# Designing a minibinder for a Rosistilla polyhydroxyalkanoic acid system protein

The target is a polyhydroxyalkanoic acid system protein from Rosistilla, or possibly one domain of it.

Target sequence: MPKVNSQVTNTLGKEKAKEKLDYMAERMERDYGDKVKNMQRVWEEDTLTISFEAMGFKIKSLLSVSEDVVDVESQLPLAAMPFKGMVQTRMVDTLQKMLS

The binder is a helical protein of 94 residues.

Starting design: SEEREMVLEEYKKYTDEDKKILLDEIKKVPFPPAKRIIELVKKLQDGEITEEEYKELGKLNEKAPEEFMKAVFSALDKIKKRIAKRNGLSLKNN

This is the structural model for those sequences.
Amino acid sequence: MPKVNSQVTNTLGKEKAKEKLDYMAERMERDYGDKVKNMQRVWEEDTLTISFEAMGFKIKSLLSVSEDVVDVESQLPLAAMPFKGMVQTRMVDTLQKMLS
Amino acid sequence: SEEREMVLEEYKKYTDEDKKILLDEIKKVPFPPAKRIIELVKKLQDGEITEEEYKELGKLNEKAPEEFMKAVFSALDKIKKRIAKRNGLSLKNN
Repeated sequence: MPKVNSQVTNTLGKEKAKEKLDYMAERMERDYGDKVKNMQRVWEEDTLTISFEAMGFKIKSLLSVSEDVVDVESQLPLAAMPFKGMVQTRMVDTLQKMLS
Repeated sequence: SEEREMVLEEYKKYTDEDKKILLDEIKKVPFPPAKRIIELVKKLQDGEITEEEYKELGKLNEKAPEEFMKAVFSALDKIKKRIAKRNGLSLKNN
């Protein structure tokens, strides 16, 4: 499964960043959980996995939190990979606003 | 690259009508590099895109507005369903 990797600067430290990401994930589940299929969010130590099915595609992202960065690995459908730049930019912009 | 080769193989499934669906959807959303993006998508769909052009396409859409992203994913979903229907696959498969 093809992957897109991004990294966002974290100025909040690990624990605060995890709190913000958890809030984001809960809000996503609340706002979109009934609008997508198989919405799941799971923490494993400092890594948050968010997955769901939308518009016929399986979407999965792993967000790994460190003291000074958050690493994001997103899986995209193969046909969408030529357009990964637009996905990557939006992911980075959203996380930058949240983590500052 | 291996990614480009896999993507090209995926796009071989597109009929002329499928190709038109994607092009028509992205044409609806103007933003500065749209002309070049459309040219590159045509090359991609026809199996004529080079490694350099493939990387260029990824770079050019970095600043695409949300409406462009929605248009692309909407078109890809529609095409996926059309392909599945032609091949006798369940419309519920990803």

The site is largely a helical stretch of the target, from L78 to R90, with the strand and loop residues A54 to F57 nearby. Every structure and effect on binding here is a prediction, and none has been measured. Each variant is built on the current lead, the best design so far, and compared with it. Residues belong to the binder unless marked as the target's.

## Helices 1, 4 and 5 against the target's helical stretch

Does the combination E3D, V7H, E62R and L76R raise, lower or preserve binding?

Result: It is predicted to lower it sharply. No reliable bound structure emerges, so we can reason only from the old contacts. E3 forms a salt bridge with target K84, V7 rests against target L78 and P82, and E62 meets target G85 and T89. L76 lies on target F57, A79 and A80, where arginine would probably bury a charge among nonpolar groups. Any of the four changes could contribute.

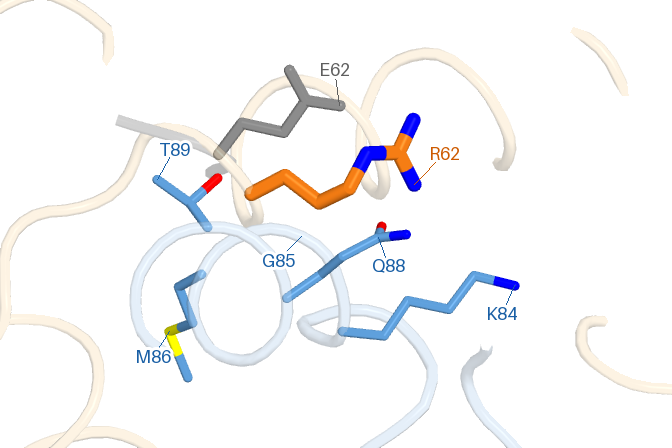
E62R, overlaid on the earlier pose near target K84, G85, M86 and T89, with the old side chain gray, the new one orange and the target's residues blue. Here and below, any dashes link polar atoms that lie close in one sampled model; a bond that most other predictions lack is treated as absent in the text.

Are Q45L, N61I, E62K and K70F worth making?

Result: Probably, yes. A gain in binding is predicted, and all four are carried forward. In helix 4, N61 donates or accepts hydrogen bonds along the target backbone at P82, G85 and M86, whereas I61 lies against target F83, G85 and M86. Giving up hydrogen bonds can pay when a nonpolar side chain covers an oily surface instead. F70 reaches target M55, where lysine had no stable contact. K62 keeps target G85 but loses a backbone hydrogen bond to target T89, and position 45 stays off the interface. The credit belongs to the set.

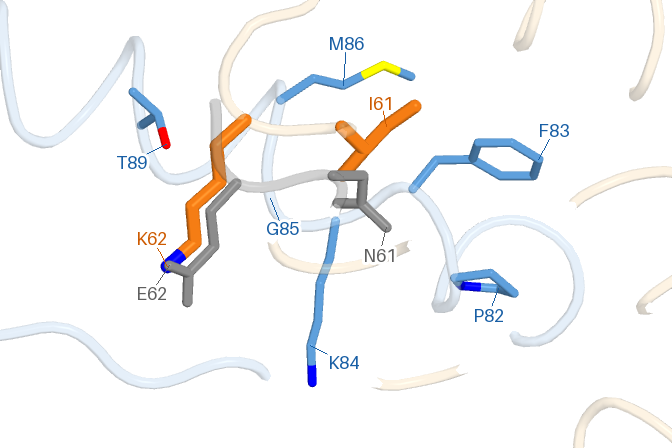
N61I and E62K beside target P82, F83, G85, M86 and T89.

Would the binder bind better or worse after E3D, Y11N and F70Q?

Result: Much worse, according to the prediction. Aspartate is one carbon shorter than glutamate, and D3 only grazes target M81 and K84. N11 loses the tyrosine's hydrogen bond to the backbone of target A79, along with its packing on target A79 and P82. Q70 lets go of target M55. Replacing two rings with smaller polar groups plausibly uncovers too much nonpolar surface.

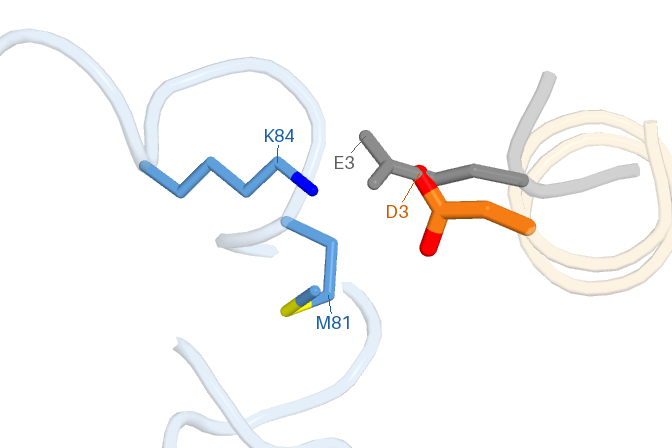
E3D beside target M81 and K84.

Suppose a colleague thinks that L76F, A84K and L89K together weaken binding. Is that so?

Result: No, binding is predicted to be stronger, and this variant becomes the current lead. Like leucine, F76 covers target A79 and A80, but it exchanges target F57 for M55 and F83. The larger ring seems to fill this hydrophobic space more fully. Elsewhere, L22 gains target F83 and F70 gains target K35, while a few contacts disappear. Neither new lysine holds on to the target, so L76F is the likeliest cause, though it is not tested alone.

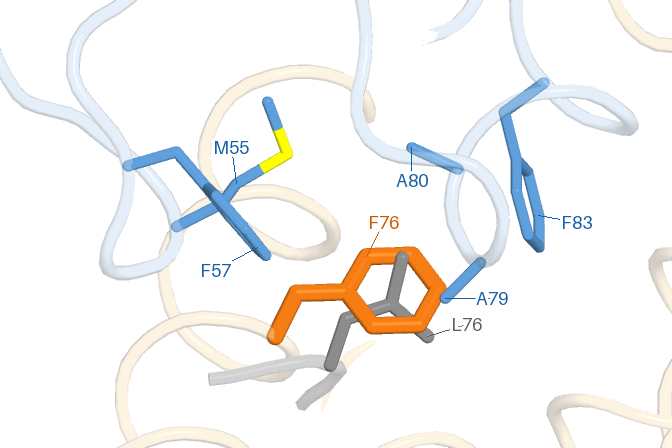
L76F among target M55, F57, A79, A80 and F83.

## The contacts around target P82 and F83

What follows from V41A, L44D, F68L and F73W?

Result: Decline, and a steep one, is predicted. The complex cannot be placed with confidence. In the current lead, V41 touches target F83, L44 target P82, F68 target M86, and F73 target M55 and V87. These are all nonpolar pairings. Shrinking two side chains, charging one and enlarging another may leave both gaps and crowding.

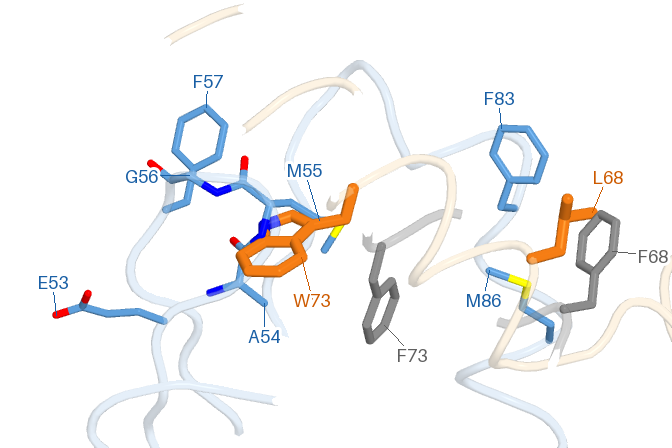
F73W and F68L, overlaid on the earlier pose near target M55, F57, F83 and M86.

Do V7I, Y54S, F68I and M69L raise, lower or preserve binding?

Result: They lower predicted binding greatly. I7 and I68 keep their predecessors' partners, but S54 no longer reaches target P82. Aromatic rings stack well against proline, and serine offers no such surface. L69 retains target M86 and V87 while losing target R90. Helix 1 also loosens, as E3 releases target M81 and K84 and E10 releases target L78.

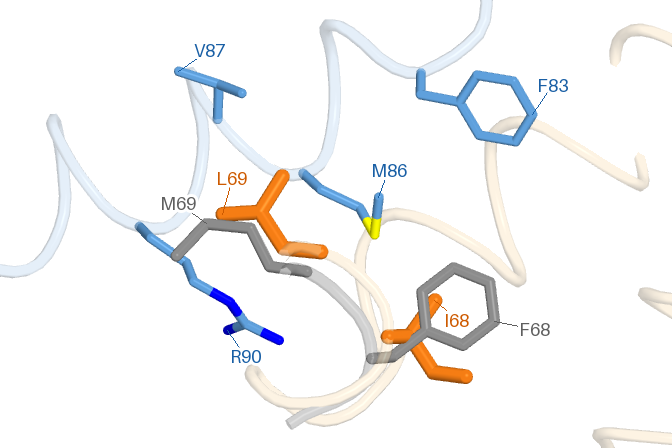
M69L and F68I beside target F83, M86, V87 and R90.

Is anything to be gained from E3V, M6F, L44I and Y54I?

Result: Probably not; binding is predicted to fall a long way, with no dependable pose. Valine cannot form the salt bridge that E3 makes with target K84, and phenylalanine is bulkier than M6, which lies on target L78. L44 and Y54 both meet target P82, and isoleucine matches the shape of neither. All four replacements are hydrophobic, so that property alone appears insufficient.

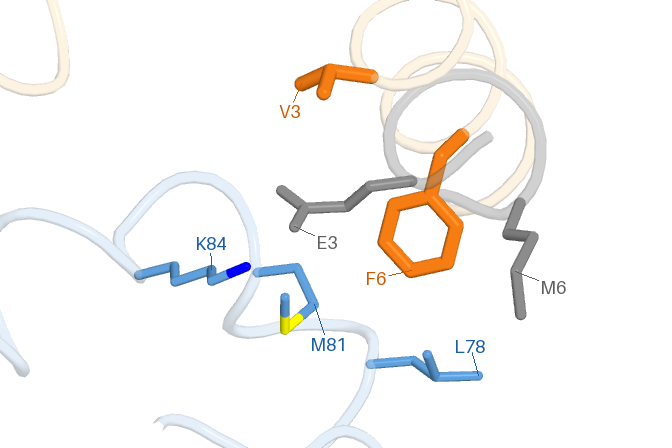
E3V and M6F beside target L78, M81 and K84.

Should we expect better or worse binding after E3I, Y11L and F76W?

Result: Far worse, the prediction suggests, and again the binding arrangement is uncertain. I3 has no charge to offer target K84, and L11 has no hydroxyl for the backbone of target A79. Tryptophan may be too large for the space F76 occupies between target M55, A79, A80 and F83, although this variant cannot single it out.

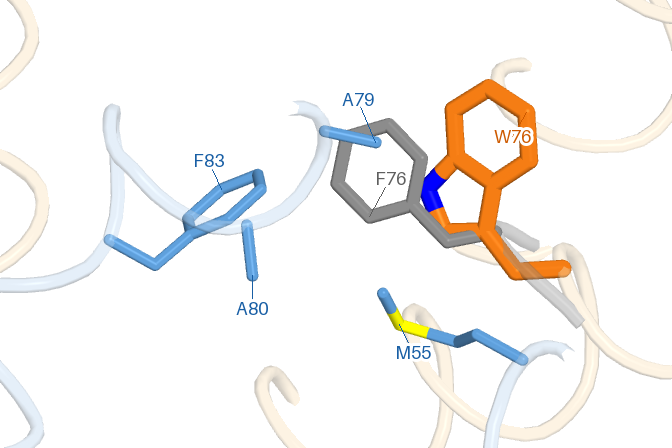
F76W among target M55, A79, A80 and F83.

## Helix 5 and the edges of the site

Is a colleague correct to expect poorer binding from P33N, F70W and D77E?

Result: No, the modelled binding improves, and all three changes enter the current lead. F70 already lies against target Y32 and K35, and W70 extends that contact to target V36. A broad ring suits a surface made of tyrosine, valine and the hydrocarbon stem of a lysine, which may explain the gain. E77 stays on target M55 but lacks aspartate's hydrogen bond to the backbone of target G56. Position 33, in a loop, makes no lasting contact either way.

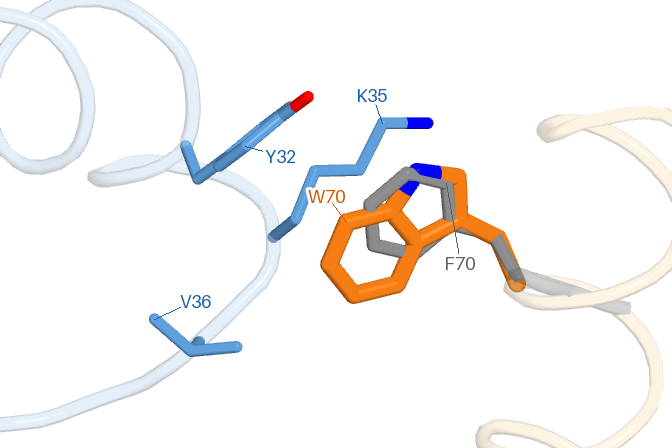
F70W beside target Y32, K35 and V36.

Which verdict describes the effect of E10D, Y54F and M69A?

Result: Decline, as computed. D10 keeps target L78 but loses A79, and A69 keeps target M86 but loses V87. F54 still rests on target P82. The two shortened side chains are the more likely cause, since each gives up a nonpolar partner.

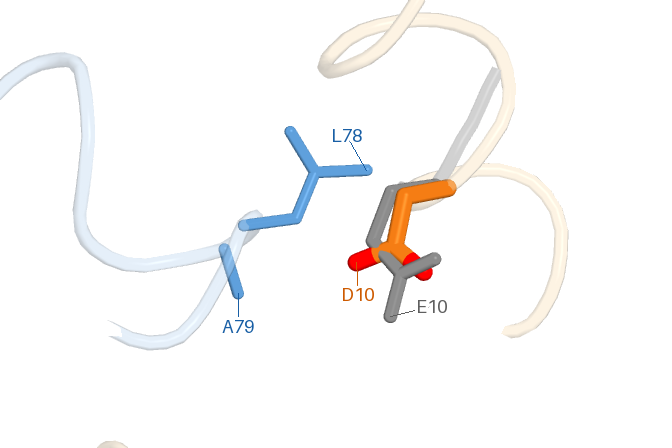
E10D beside target L78 and A79.

Will V7F, I61V and F68Y raise, lower or preserve binding?

Result: They are expected to lower it. F7 keeps target L78 and P82, though nearby E3 loses target M81. V61, one carbon smaller than isoleucine, holds target F83 but not G85 or M86. Y68 keeps target M86 and loses F83, perhaps because its added hydroxyl fits poorly in nonpolar surroundings.

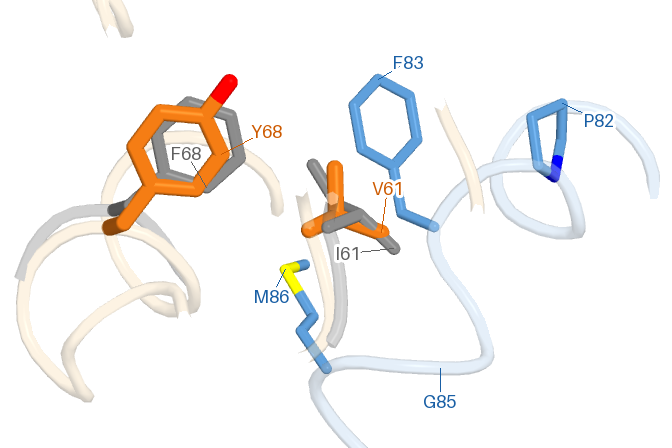
I61V and F68Y beside target P82, F83, G85 and M86.

Would E3P, E77D and K80R be worthwhile?

Result: Not for binding; little change is expected, and the current lead stays. P3 gives up target M81 and K84, and M6 and V7 leave target L78, but E2 moves onto target P2, L78 and M81. D77 regains the hydrogen bond to the backbone of target G56, while R80 loses the one lysine made there and still lies along target G56 and F57. These exchanges may cancel. The salt bridge at position 3 appears dispensable, at least in this setting.

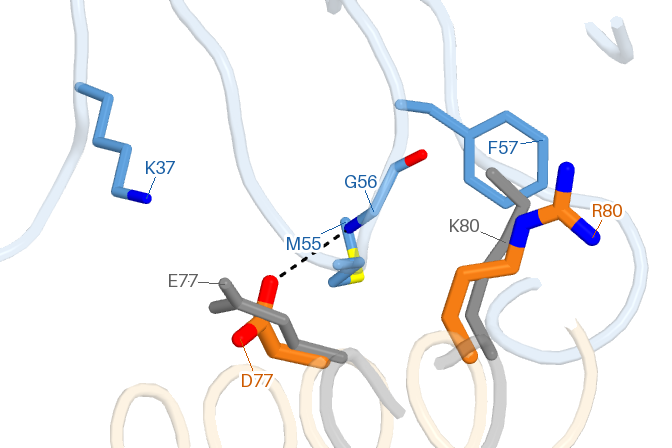
K80R and E77D near target K37, M55, G56 and F57.

## The central contacts and their neighbors

Is binding better or worse with E10R, E66Q and F76L?

Result: Considerably worse, by prediction. L76 returns to target F57, A79 and A80, giving up target M55 and F83. Q66 trades glutamate's hydrogen bond and packing with target Y32 for contact with target R90, and R10 loses target A79. W70 also slips off target K35 and V36. A few contacts form elsewhere, apparently without compensating. The result fits a preference for phenylalanine at 76, though the other changes may share the blame.

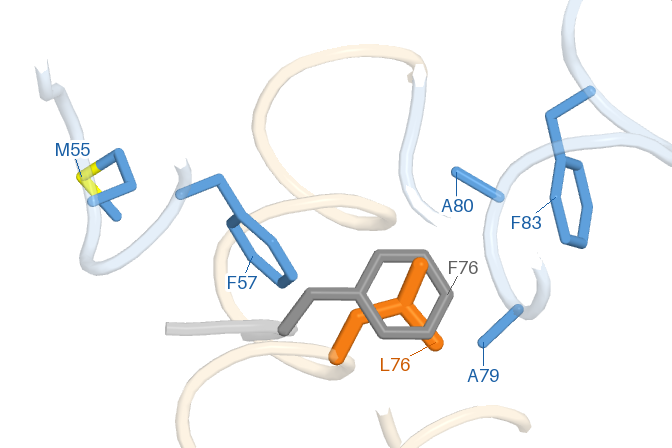
F76L among target M55, F57, A79, A80 and F83.

A colleague suspects that M6V, Y11W and I61V make a weaker binder. Do you agree?

Result: Predicted binding is comparable, so the current lead is kept. V6 still touches target L78, and W11 preserves both the packing and the backbone hydrogen bond at target A79, since tryptophan is also an aromatic donor. V61 again loses target G85 and M86, but F73 picks up target A54 and M86, and Y14 reaches target A79. Valine at 61 can therefore be accommodated, and may not explain the earlier decline with V7F and F68Y.

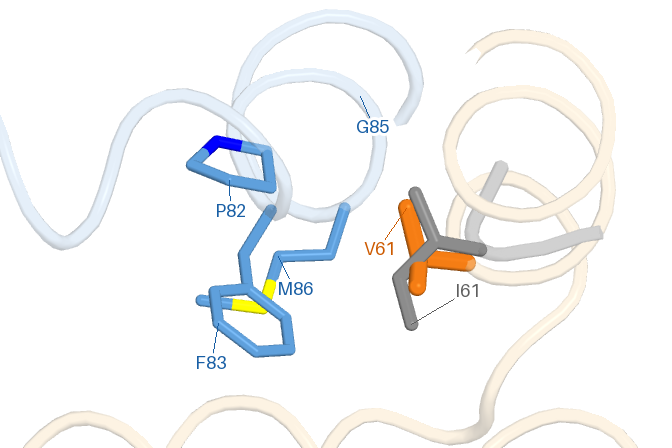
I61V beside target P82, F83, G85 and M86.

How would you sum up L44E, A64G, V72L and E77Y?

Result: Decline, predicted to be large. E44 scarcely reaches target P82, and L72 keeps target F83 but loses M86. Y77 leaves target M55 for target M1, F57, I59 and P77, while the backbone of G64 forms a hydrogen bond with target R90. Meanwhile I61, F68 and W70 each lose a partner. The binder seems to shift, and its new contacts do not appear to replace the old fit.

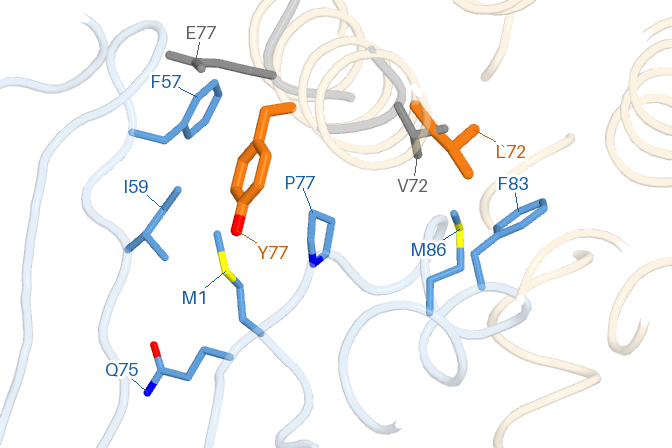
E77Y and V72L near target M1, F57, I59, P77, F83 and M86, with the earlier binder overlaid on the new pose.

Do L57Q, V72A and F76R raise, lower or preserve binding?

Result: They are predicted to lower it severely, leaving no trustworthy pose. L57 has only a marginal contact with target P82, but V72 covers target F83 and M86, which alanine would do less well. Arginine at 76 again brings a charge to a hydrophobic patch, probably at a high cost.

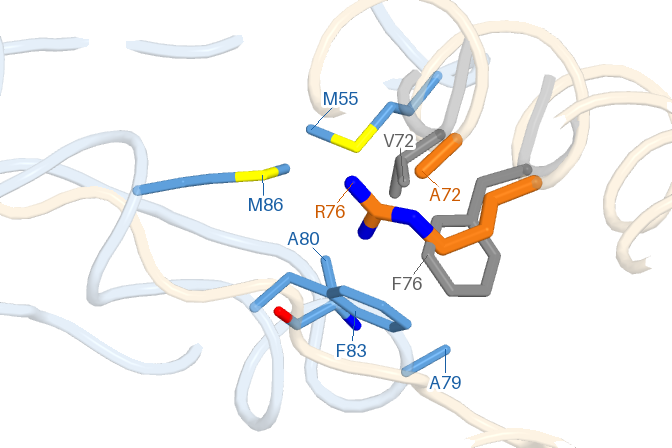
F76R and V72A, overlaid on the earlier pose near target M55, A79, A80, F83 and M86.

## The whole interface

The best design carries P33N, Q45L, N61I, E62K, K70W, L76F, D77E, A84K and L89K. It has a confidently modelled interface and is predicted to bind far better than the starting design.

Final design: SEEREMVLEEYKKYTDEDKKILLDEIKKVPFPNAKRIIELVKKLLDGEITEEEYKELGKLIKKAPEEFMWAVFSAFEKIKKRIKKRNGKSLKNN

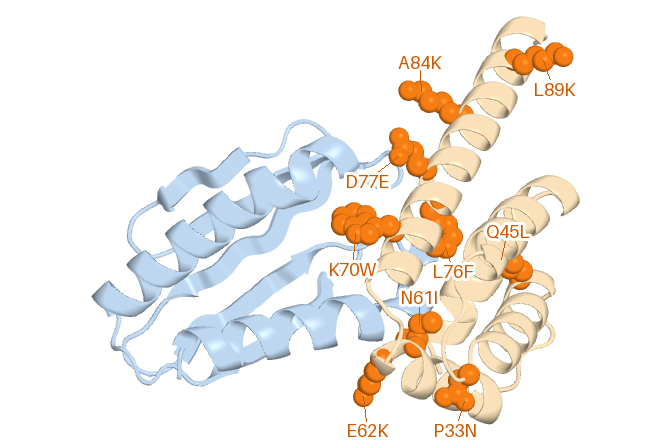
The final complex, with the target pale blue, the binder pale orange and the side chains that differ from the start shown as orange spheres.

What does this target want from a binder? The predictions favor closely fitted nonpolar side chains around target P82, F83 and M86, supplied by L22, V41, L44, I61, F68, M69 and V72, with an aromatic ring at 54. They favor phenylalanine at 76, against target M55, A79, A80 and F83, with F73 covering target M55 and V87. Toward target Y32, they favor tryptophan at 70 and a hydrogen-bonding glutamate at 66.

Along target L78 and A79, the favored arrangement has modest nonpolar residues at 6 and 7, glutamate at 10, and an aromatic hydrogen-bond donor, tyrosine or tryptophan, at 11. Positions 3 and 80 appear more forgiving, and either acidic residue serves at 77.

The predictions argue against charge at 44 or 76, tryptophan at 76, and smaller polar residues in place of the rings at 11, 54 and 70. Since every variant combines several changes, each of these preferences is an inference from the pattern as a whole.